Target, the DUF3558 domain-containing protein from Nocardiaceae: MRKWFAVLSAAIVLVGGCSRNVEPEAVAEQTRWDPCSITPEAIAATGLDPAYRDEGWGEGIVVEDWERCAFRPPGSDVLYVFSVKSSLEYSLDDLRQDPRNFEDHDVVLGDREAYQYRTKVAESAVTCNVGVDLPPGVVVFMANFMGDMTAETDPCAIVFAHASDLVYALPAAAK

Starting minibinder: MKEIEEIIKALKKVVEKAIEYFKKTKDFNQELEILAYIIEKWKEIKNHPEAEELKELIKKLIKLAKEKNKKGFDFILD

Predicted structure:
């Protein structure tokens, strides 16, 4: 009976018990926030197009460490794309440690600690980002401009404004 | 799993699918974001011996993107 119970206890751990809800399988299922879950009402409040969203990374492309949803301003002359990414595998401190980030500093997004940084991945590409911890994990807001945008818009002003409008739509901070 | 070899394998699959996707699409902002992800991820694994083959595949993808984009996709792959 006790030896059989020991085997059943191991099997119960594999099947799931009442105290096993925080084991690795529960963490893997419960914690990645879907950025496409932002409501059309929340998107409309930013001034972005509530009828447009582009989920994922393109047909056939699977990126396992980041969920992505992209939004854009209304109208036919789209100046920028605004994307939201979430990951369980990175933290805000991981973002701060990337030596390719520049013009970077800590900011406050609503009442949450955040990190604003620019990236340059191509000569014709101008980006700015705001990262926010979602323990566990991180959300990154990004404004992505392509081509000559120097006269009209500041990508950092845009990404900060949209992120500020959307911070209440994020999952509540754990503790 | 977070082993470097698994990251290289997953990134290779992303790059292979991105090559197929870039042939079909004209969404240059999305292509730029896909390339940015690939280049950022490459930085995590670039010093591993198994990454050498992947570097050449990423160069192919960048060349494909540059051929399609009139404004020039001059990516930094270090």
């Amino acid at each position: 009976m006790r030896k059989w119970f020991a085997v059943l206890s191991a099997a119960i751990v594999l099947v799931g018990g009442c105290s096993r809800n925080v084991e690795p399988e529960a963490v893997a299922e419960q914690t990645r926030w879907d950025p496409c879950s932002i409501t059309p009402e929340a998107i409309a409040a930013t001034g972005l197009d509530p009828a447009y969203r582009d989920e994922g990374w393109g047909e056939g492309i699977v990126v396992e460490d980041w969920e992505r949803c992209a939004f854009r301003p209304p109208g036919s002359d789209v100046l920028y794309v605004f994307s939201v990414k979430s990951s369980l595998e990175y933290s805000l401190d991981d973002l701060r440690q990337d030596p390719r980030n520049f013009e970077d500093h800590d900011v406050v997004l609503g009442d949450r600690e955040a990190y604003q940084y620019r990236t340059k991945v191509a000569e014709s590409a101008v980006t700015c980002n705001v990262g926010v911890d979602l323990p566990p994990g991180v959300v990154v807001f990004m404004a992505n401009f392509m081509g000559d945008m120097t006269a009209e818009t500041d990508p950092c002003a845009i990404v900060f404004a949209h992120a500020s409008d959307l911070v209440y739509a994020l999952p509540a901070a754990a503790k | 799993m977070k082993e470097i070899e698994e990251i290289i394998k997953a990134l290779k699959k992303v790059v292979e699918k991105a090559i197929e996707y870039f042939k079909k699409t004209k969404d240059f902002n999305q292509e730029l974001e896909i390339l940015a992800y690939i280049i950022e991820k490459w930085k995590e694994i670039k010093n591993h011996p198994e990454a050498e083959e992947l570097k050449e595949l990423i160069k192919k993808l960048i060349k494909l993107a540059k051929e399609k984009n009139k404004k020039g996709f001059d990516f930094i792959l270090d």

All structures and outcomes here are computational predictions, not measurements.

## Step 1

Problem: Suppose the binder takes Y21A and Y37W. Is that an upgrade?

Solution: No, a predicted downgrade. Binder Tyr21, in helix 1, lies against target Gly58, Glu59 and Ile61; alanine only grazes Ile61. In helix 2, binder Trp37 keeps tyrosine's hydrogen bond to target Asp65 but loses Trp57 and Trp66. Reduced aromatic packing probably hurts. The starting design remains the reference.

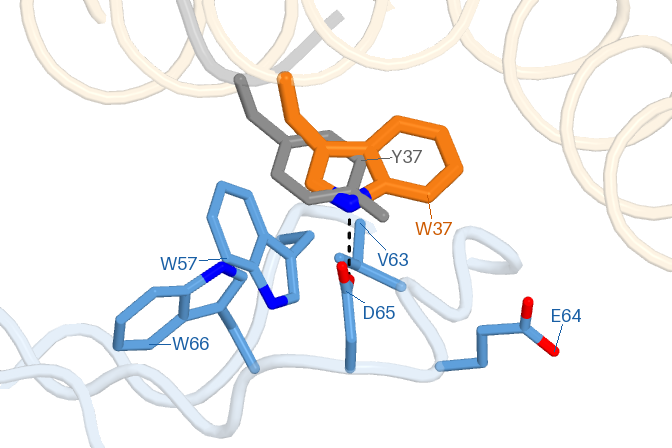
Y37W (old side chain gray, new orange) with target Trp57, Val63, Asp65 and Trp66 (blue). Throughout, dashed lines are the polar contacts of just the one model drawn; some don't hold up in repeat predictions, and the text doesn't count them.

## Step 2

Problem: Do E33F and F75W improve or spoil binding?

Solution: They are predicted to spoil it badly. No reliable pose emerges. Phenylalanine cannot reproduce binder Glu33's salt bridge to target Arg68 or hydrogen bond to Ser83, and tryptophan may crowd the binder's tail against target Val121 and Ala122.

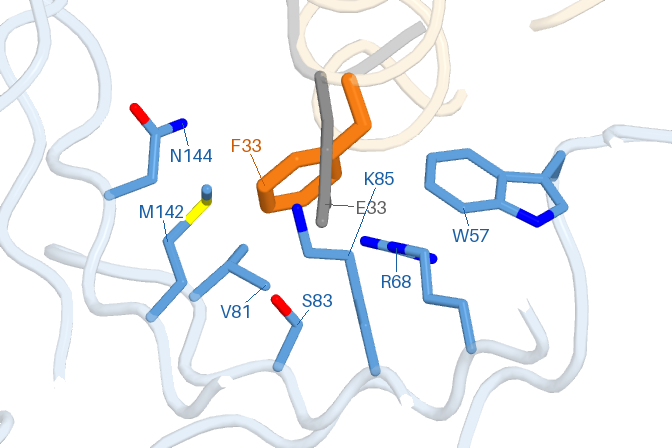
E33F with target Arg68, Ser83 and Met142.

## Step 3

Problem: Is binding preserved with F28Y and A36L?

Solution: No, predicted binding is reduced. The binder docks differently: in helix 2, position 28 leaves target Met146, and position 36 trades target Val121 for Trp57. The added hydroxyl or bulk may suit the original hydrophobic contacts poorly.

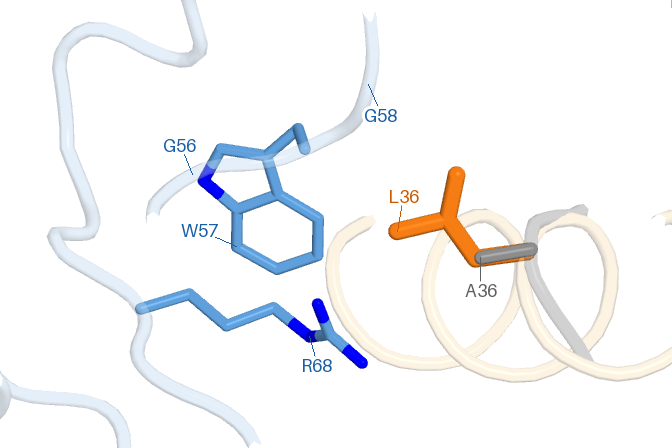
A36L with target Trp57 and Arg68, the old binder overlaid on the new pose.

## Step 4

Problem: Would K2A with N69D be an upgrade?

Solution: No, a computed downgrade. Neither position, in helix 1 and a loop respectively, steadily touches the target before or after. Some packing changes elsewhere, but the contacts offer no clear explanation.

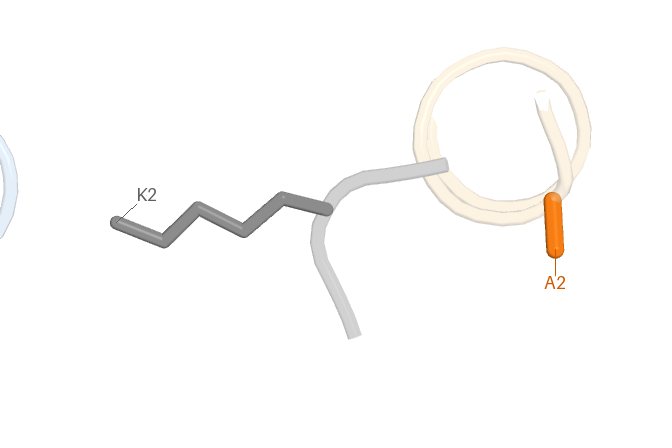
K2A, the old binder overlaid on the new pose, with no target residue nearby.

## Step 5

Problem: Do E40N and I76L help or harm binding?

Solution: They help, by prediction. Binder Glu40 sits near the similarly negative target Asp98; neutral Asn40 instead hydrogen-bonds to target Arg100. In the binder's tail, Ile76 merely brushes target Val121, whereas Leu76 nestles against Lys120, Val121 and Glu123 and forms a backbone hydrogen bond with Val121. Relieved repulsion, a better-anchored tail or both could contribute. Both substitutions enter the reference.

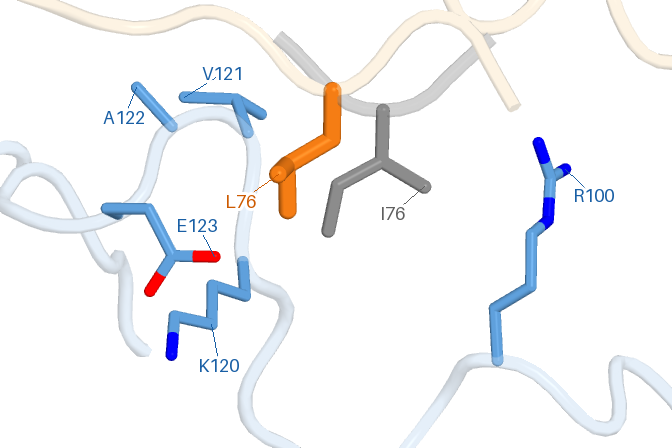
I76L with target Lys120, Val121 and Glu123.

## Step 6

Problem: Does binding hold up with Y21E and D74E?

Solution: No, predicted binding falls sharply. Binder Glu21 hydrogen-bonds to the backbone of target Glu59, but approaches its negative charge and loses Ile61. The pose shifts. Binder Glu74 keeps the tail's backbone bond to target Glu123, making position 21 the likelier cause.

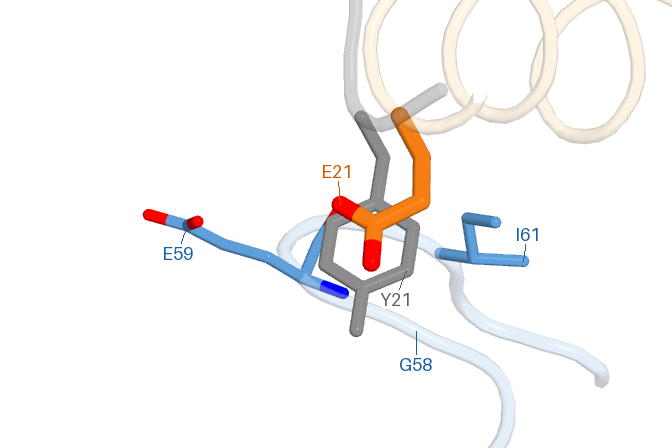
Y21E with target Gly58, Glu59 and Ile61.

## Step 7

Problem: Suppose Y21H and I34V are swapped in. Is that an upgrade?

Solution: No, a large predicted downgrade. The pose shifts, and neither new residue holds a steady contact. Binder Tyr21 and Ile34 both touch target Ile61 in the reference, so shrinking them together may release that loop.

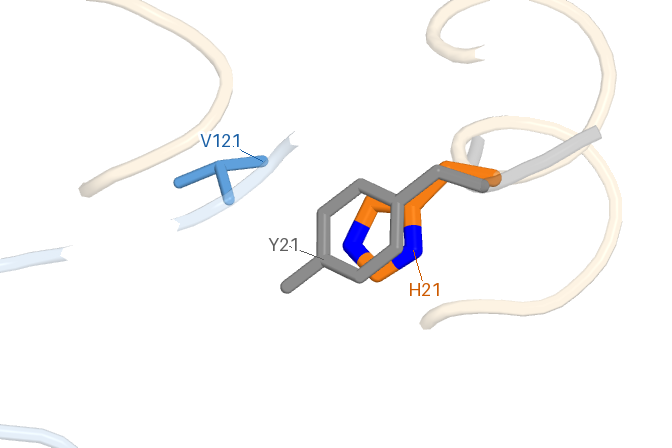
Y21H with target Val121, the old binder overlaid on the new pose.

## Step 8

Problem: Does Y21H with K70V improve or spoil binding?

Solution: It severely spoils modelled binding. The binder cannot be placed reliably. Its loop residue Lys70 has no steady target contact to lose, which casts suspicion on replacing Tyr21.

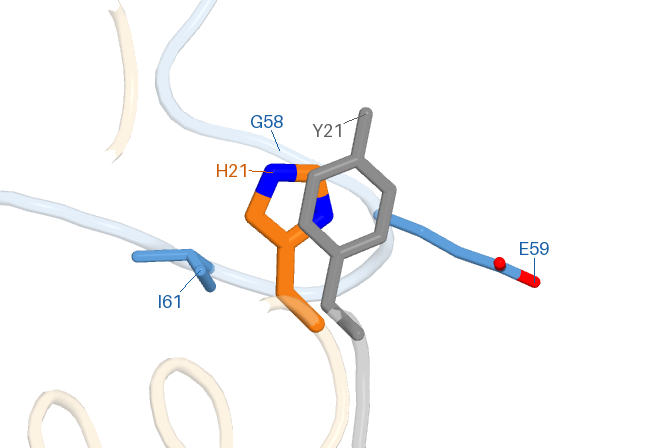
Y21H with target Gly58, Glu59 and Ile61.

## Step 9

Problem: Is binding preserved with Y21H and D27N?

Solution: No, it is predicted to drop greatly. Binder His21 retains tyrosine's partners, and loop residue Asn27 removes a negative charge near target Asp54. However, binder Lys24 loses its salt bridge to target Glu59, and binder Glu44 its hydrogen bond to target Tyr90. These losses only partly explain such a drop.

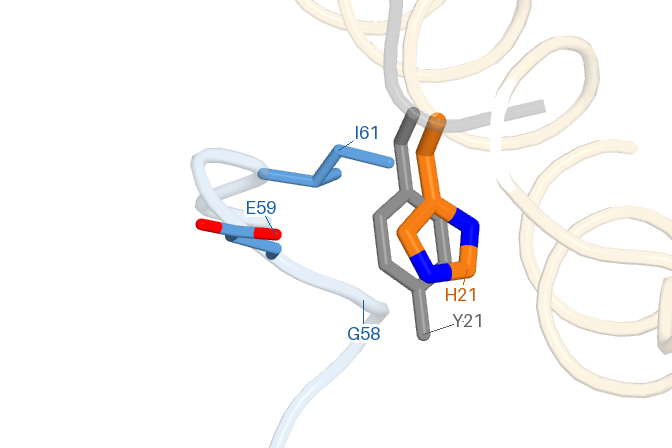
Y21H beside target Gly58, Glu59 and Ile61.

## Step 10

Problem: Would A10E and K24R make an upgrade?

Solution: No, a predicted downgrade. In helix 1, Arg24 keeps the salt bridge to target Glu59 and also bonds to its backbone, but binder Glu10 approaches the like-charged target Glu64. Binder Tyr37 also loses target Asp65. Repulsion and lost contacts may outweigh the additions.

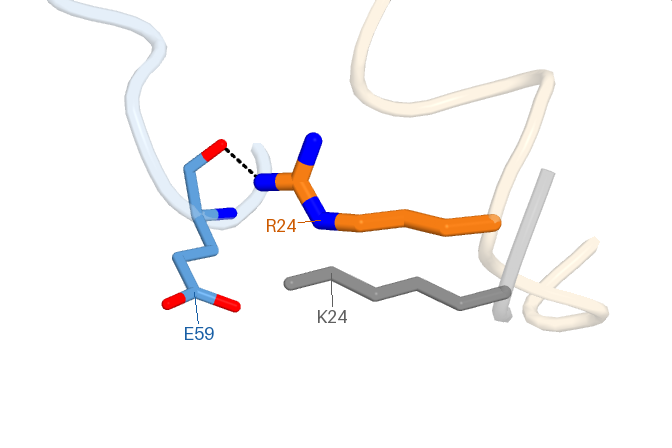
K24R with target Glu59.

## Step 11

Problem: Do Y21H and N29S strengthen or weaken binding?

Solution: They greatly weaken computed binding. In a different pose, binder His21 meets target Val121, while position 29 leaves target Val81 and Met146 for Trp66 and Lys85. The smaller side chains may fail to hold the original orientation.

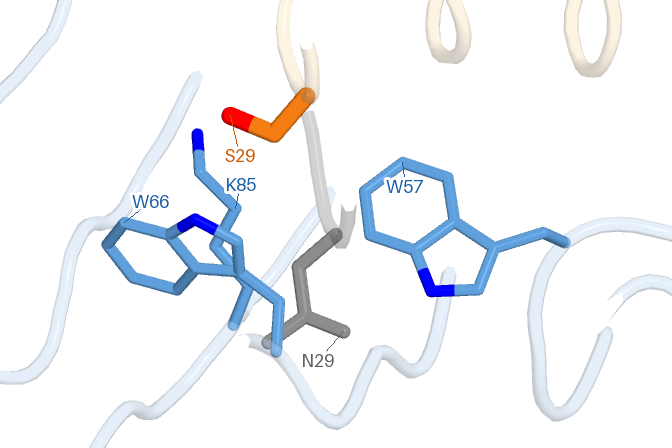
N29S with target Trp57, Trp66 and Lys85, the old binder overlaid on the new pose.

## Step 12

Problem: Is binding maintained with F28L and Y37K?

Solution: No, predicted binding is far poorer. No dependable arrangement appears. Helix 2 gives up the rings of Phe28, against target Met146, and Tyr37, against target Trp57, Val63, Asp65 and Trp66. Lysine could pair with Asp65 but probably cannot replace that broad packing.

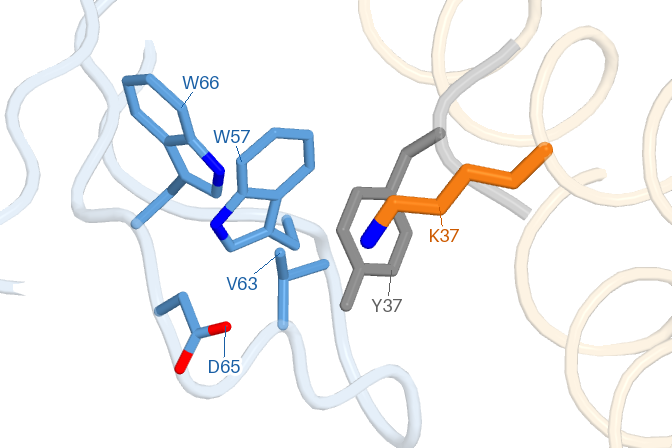
Y37K with target Trp57, Val63, Asp65 and Trp66.

## Step 13

Problem: Suppose helix 1 takes K17Y and A18V. Is that an upgrade?

Solution: No, a steep predicted downgrade. The binder reorients: position 17 leaves target Gly60 and Ile61 for Val121 and Ala122, and position 18 loses its faint contact with target Ile61. Bulkier residues may fit poorly against this loop.

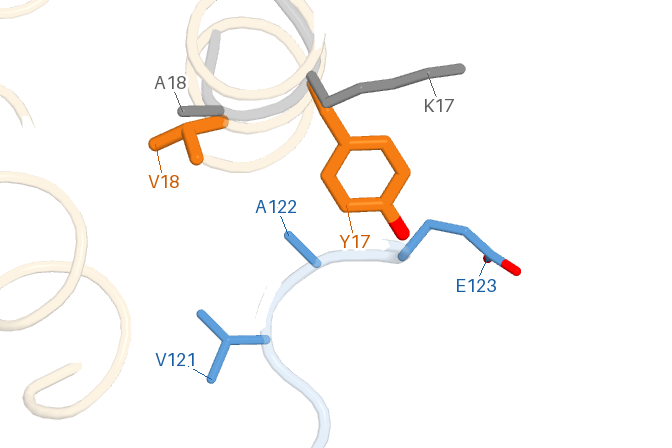
K17Y and A18V with target Val121, Ala122 and Glu123, the old binder overlaid on the new pose.

## Step 14

Problem: Do E33G and Y37H improve or spoil binding?

Solution: They are expected to spoil it badly. The binder's placement becomes uncertain. Glycine deletes the charge partnering target Arg68 and may destabilize helix 2, while histidine offers target Trp57 and Trp66 less surface.

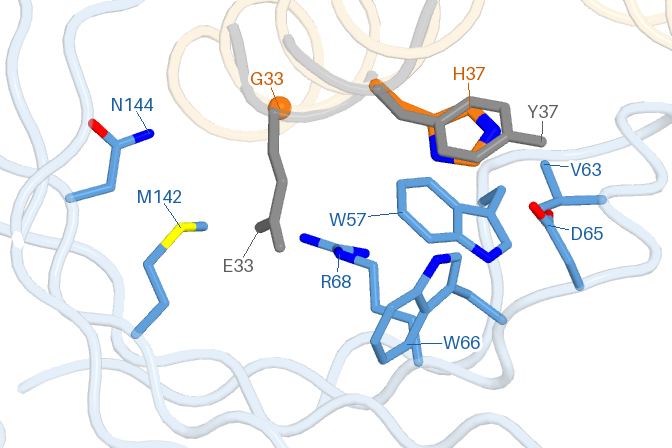
Y37H and E33G with target Trp57, Asp65, Trp66 and Arg68, the variant overlaid on the earlier pose.

## Step 15

Problem: Is binding preserved with V14E and F28L?

Solution: No, modelled binding is much reduced. With no trustworthy pose, the cause is tentative: Glu14 puts a charge where the binder meets hydrophobic target Val63, and Leu28 removes a ring from target Met146's surface.

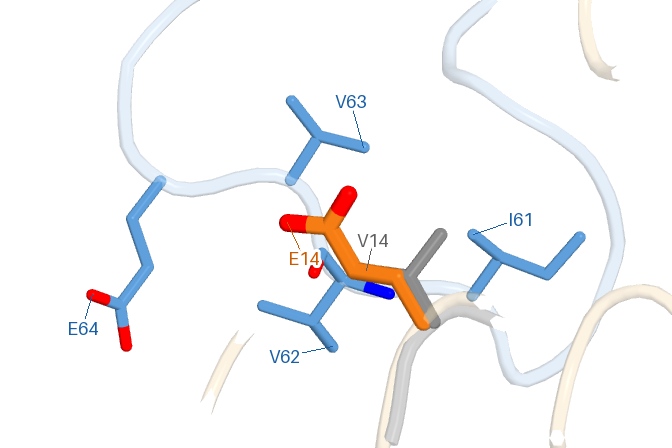
V14E with target Val63 and Glu64, the variant overlaid on the earlier pose.

## Step 16

Problem: Would D27N with I34V be an upgrade?

Solution: Yes, a predicted upgrade. Binder Asn27 hydrogen-bonds to target Asp54, replacing a like-charge encounter. Binder Val34 keeps isoleucine's contacts with target Trp57 and Ile61. Nearby, binder Gln30 now rests against target Trp57 and Arg68 and bonds to Gly56's backbone. These gains plausibly outweigh losses elsewhere, including binder Val14's contact with target Val63, though neither substitution is tested alone. Both enter the reference, and their success together suggests Y21H drives the losses in steps 7 and 9.

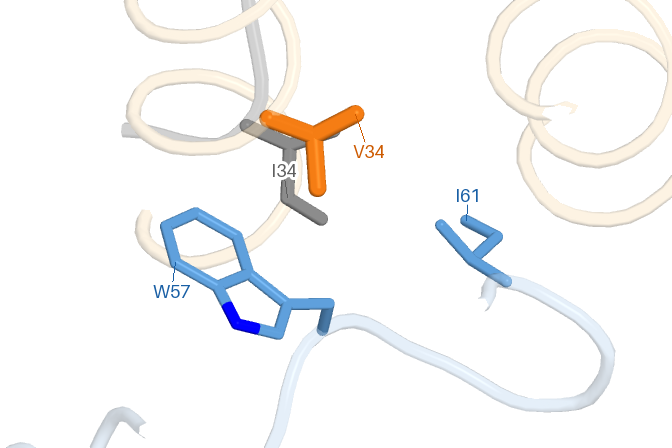
I34V with target Trp57 and Ile61.

## What this target wants

The best design, predicted to be far better than the start, carries D27N, I34V, E40N and I76L: MKEIEEIIKALKKVVEKAIEYFKKTKNFNQELEVLAYIINKWKEIKNHPEAEELKELIKKLIKLAKEKNKKGFDFLLD

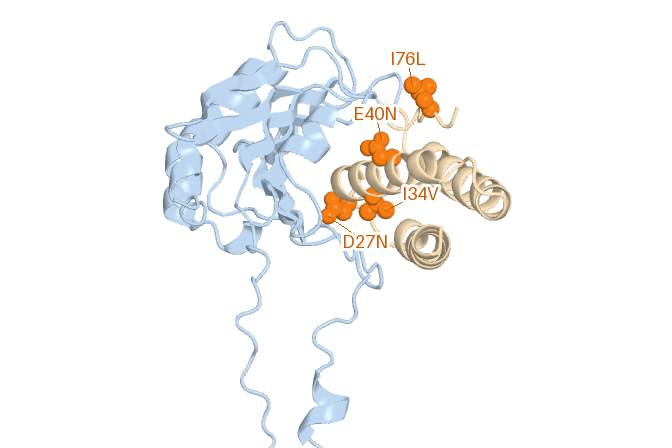
The final complex, target pale blue and binder pale orange, with substituted side chains as orange spheres.

The predictions favor tyrosine at binder positions 21 and 37, covering the target loop from Trp57 to Trp66, and glutamate at 33, pairing with target Arg68. Every variant replacing one of these fares worse, although each includes a second change. Binder Lys24, Lys41 and Glu44 supply complementary charges to target Glu59, Asp65 and Arg100, respectively.

They also favor neutral amides at binder positions 27 and 40, near target Asp54 and Asp98, and a compact hydrophobic residue at 34. Binder Phe75 and Leu76 hold the tail against the target's Val121 loop, supported by backbone hydrogen bonds.

The paired results caution against acids at binder positions 10, 14 and 21, extra bulk at 17, 18 and 36, and replacing Phe28.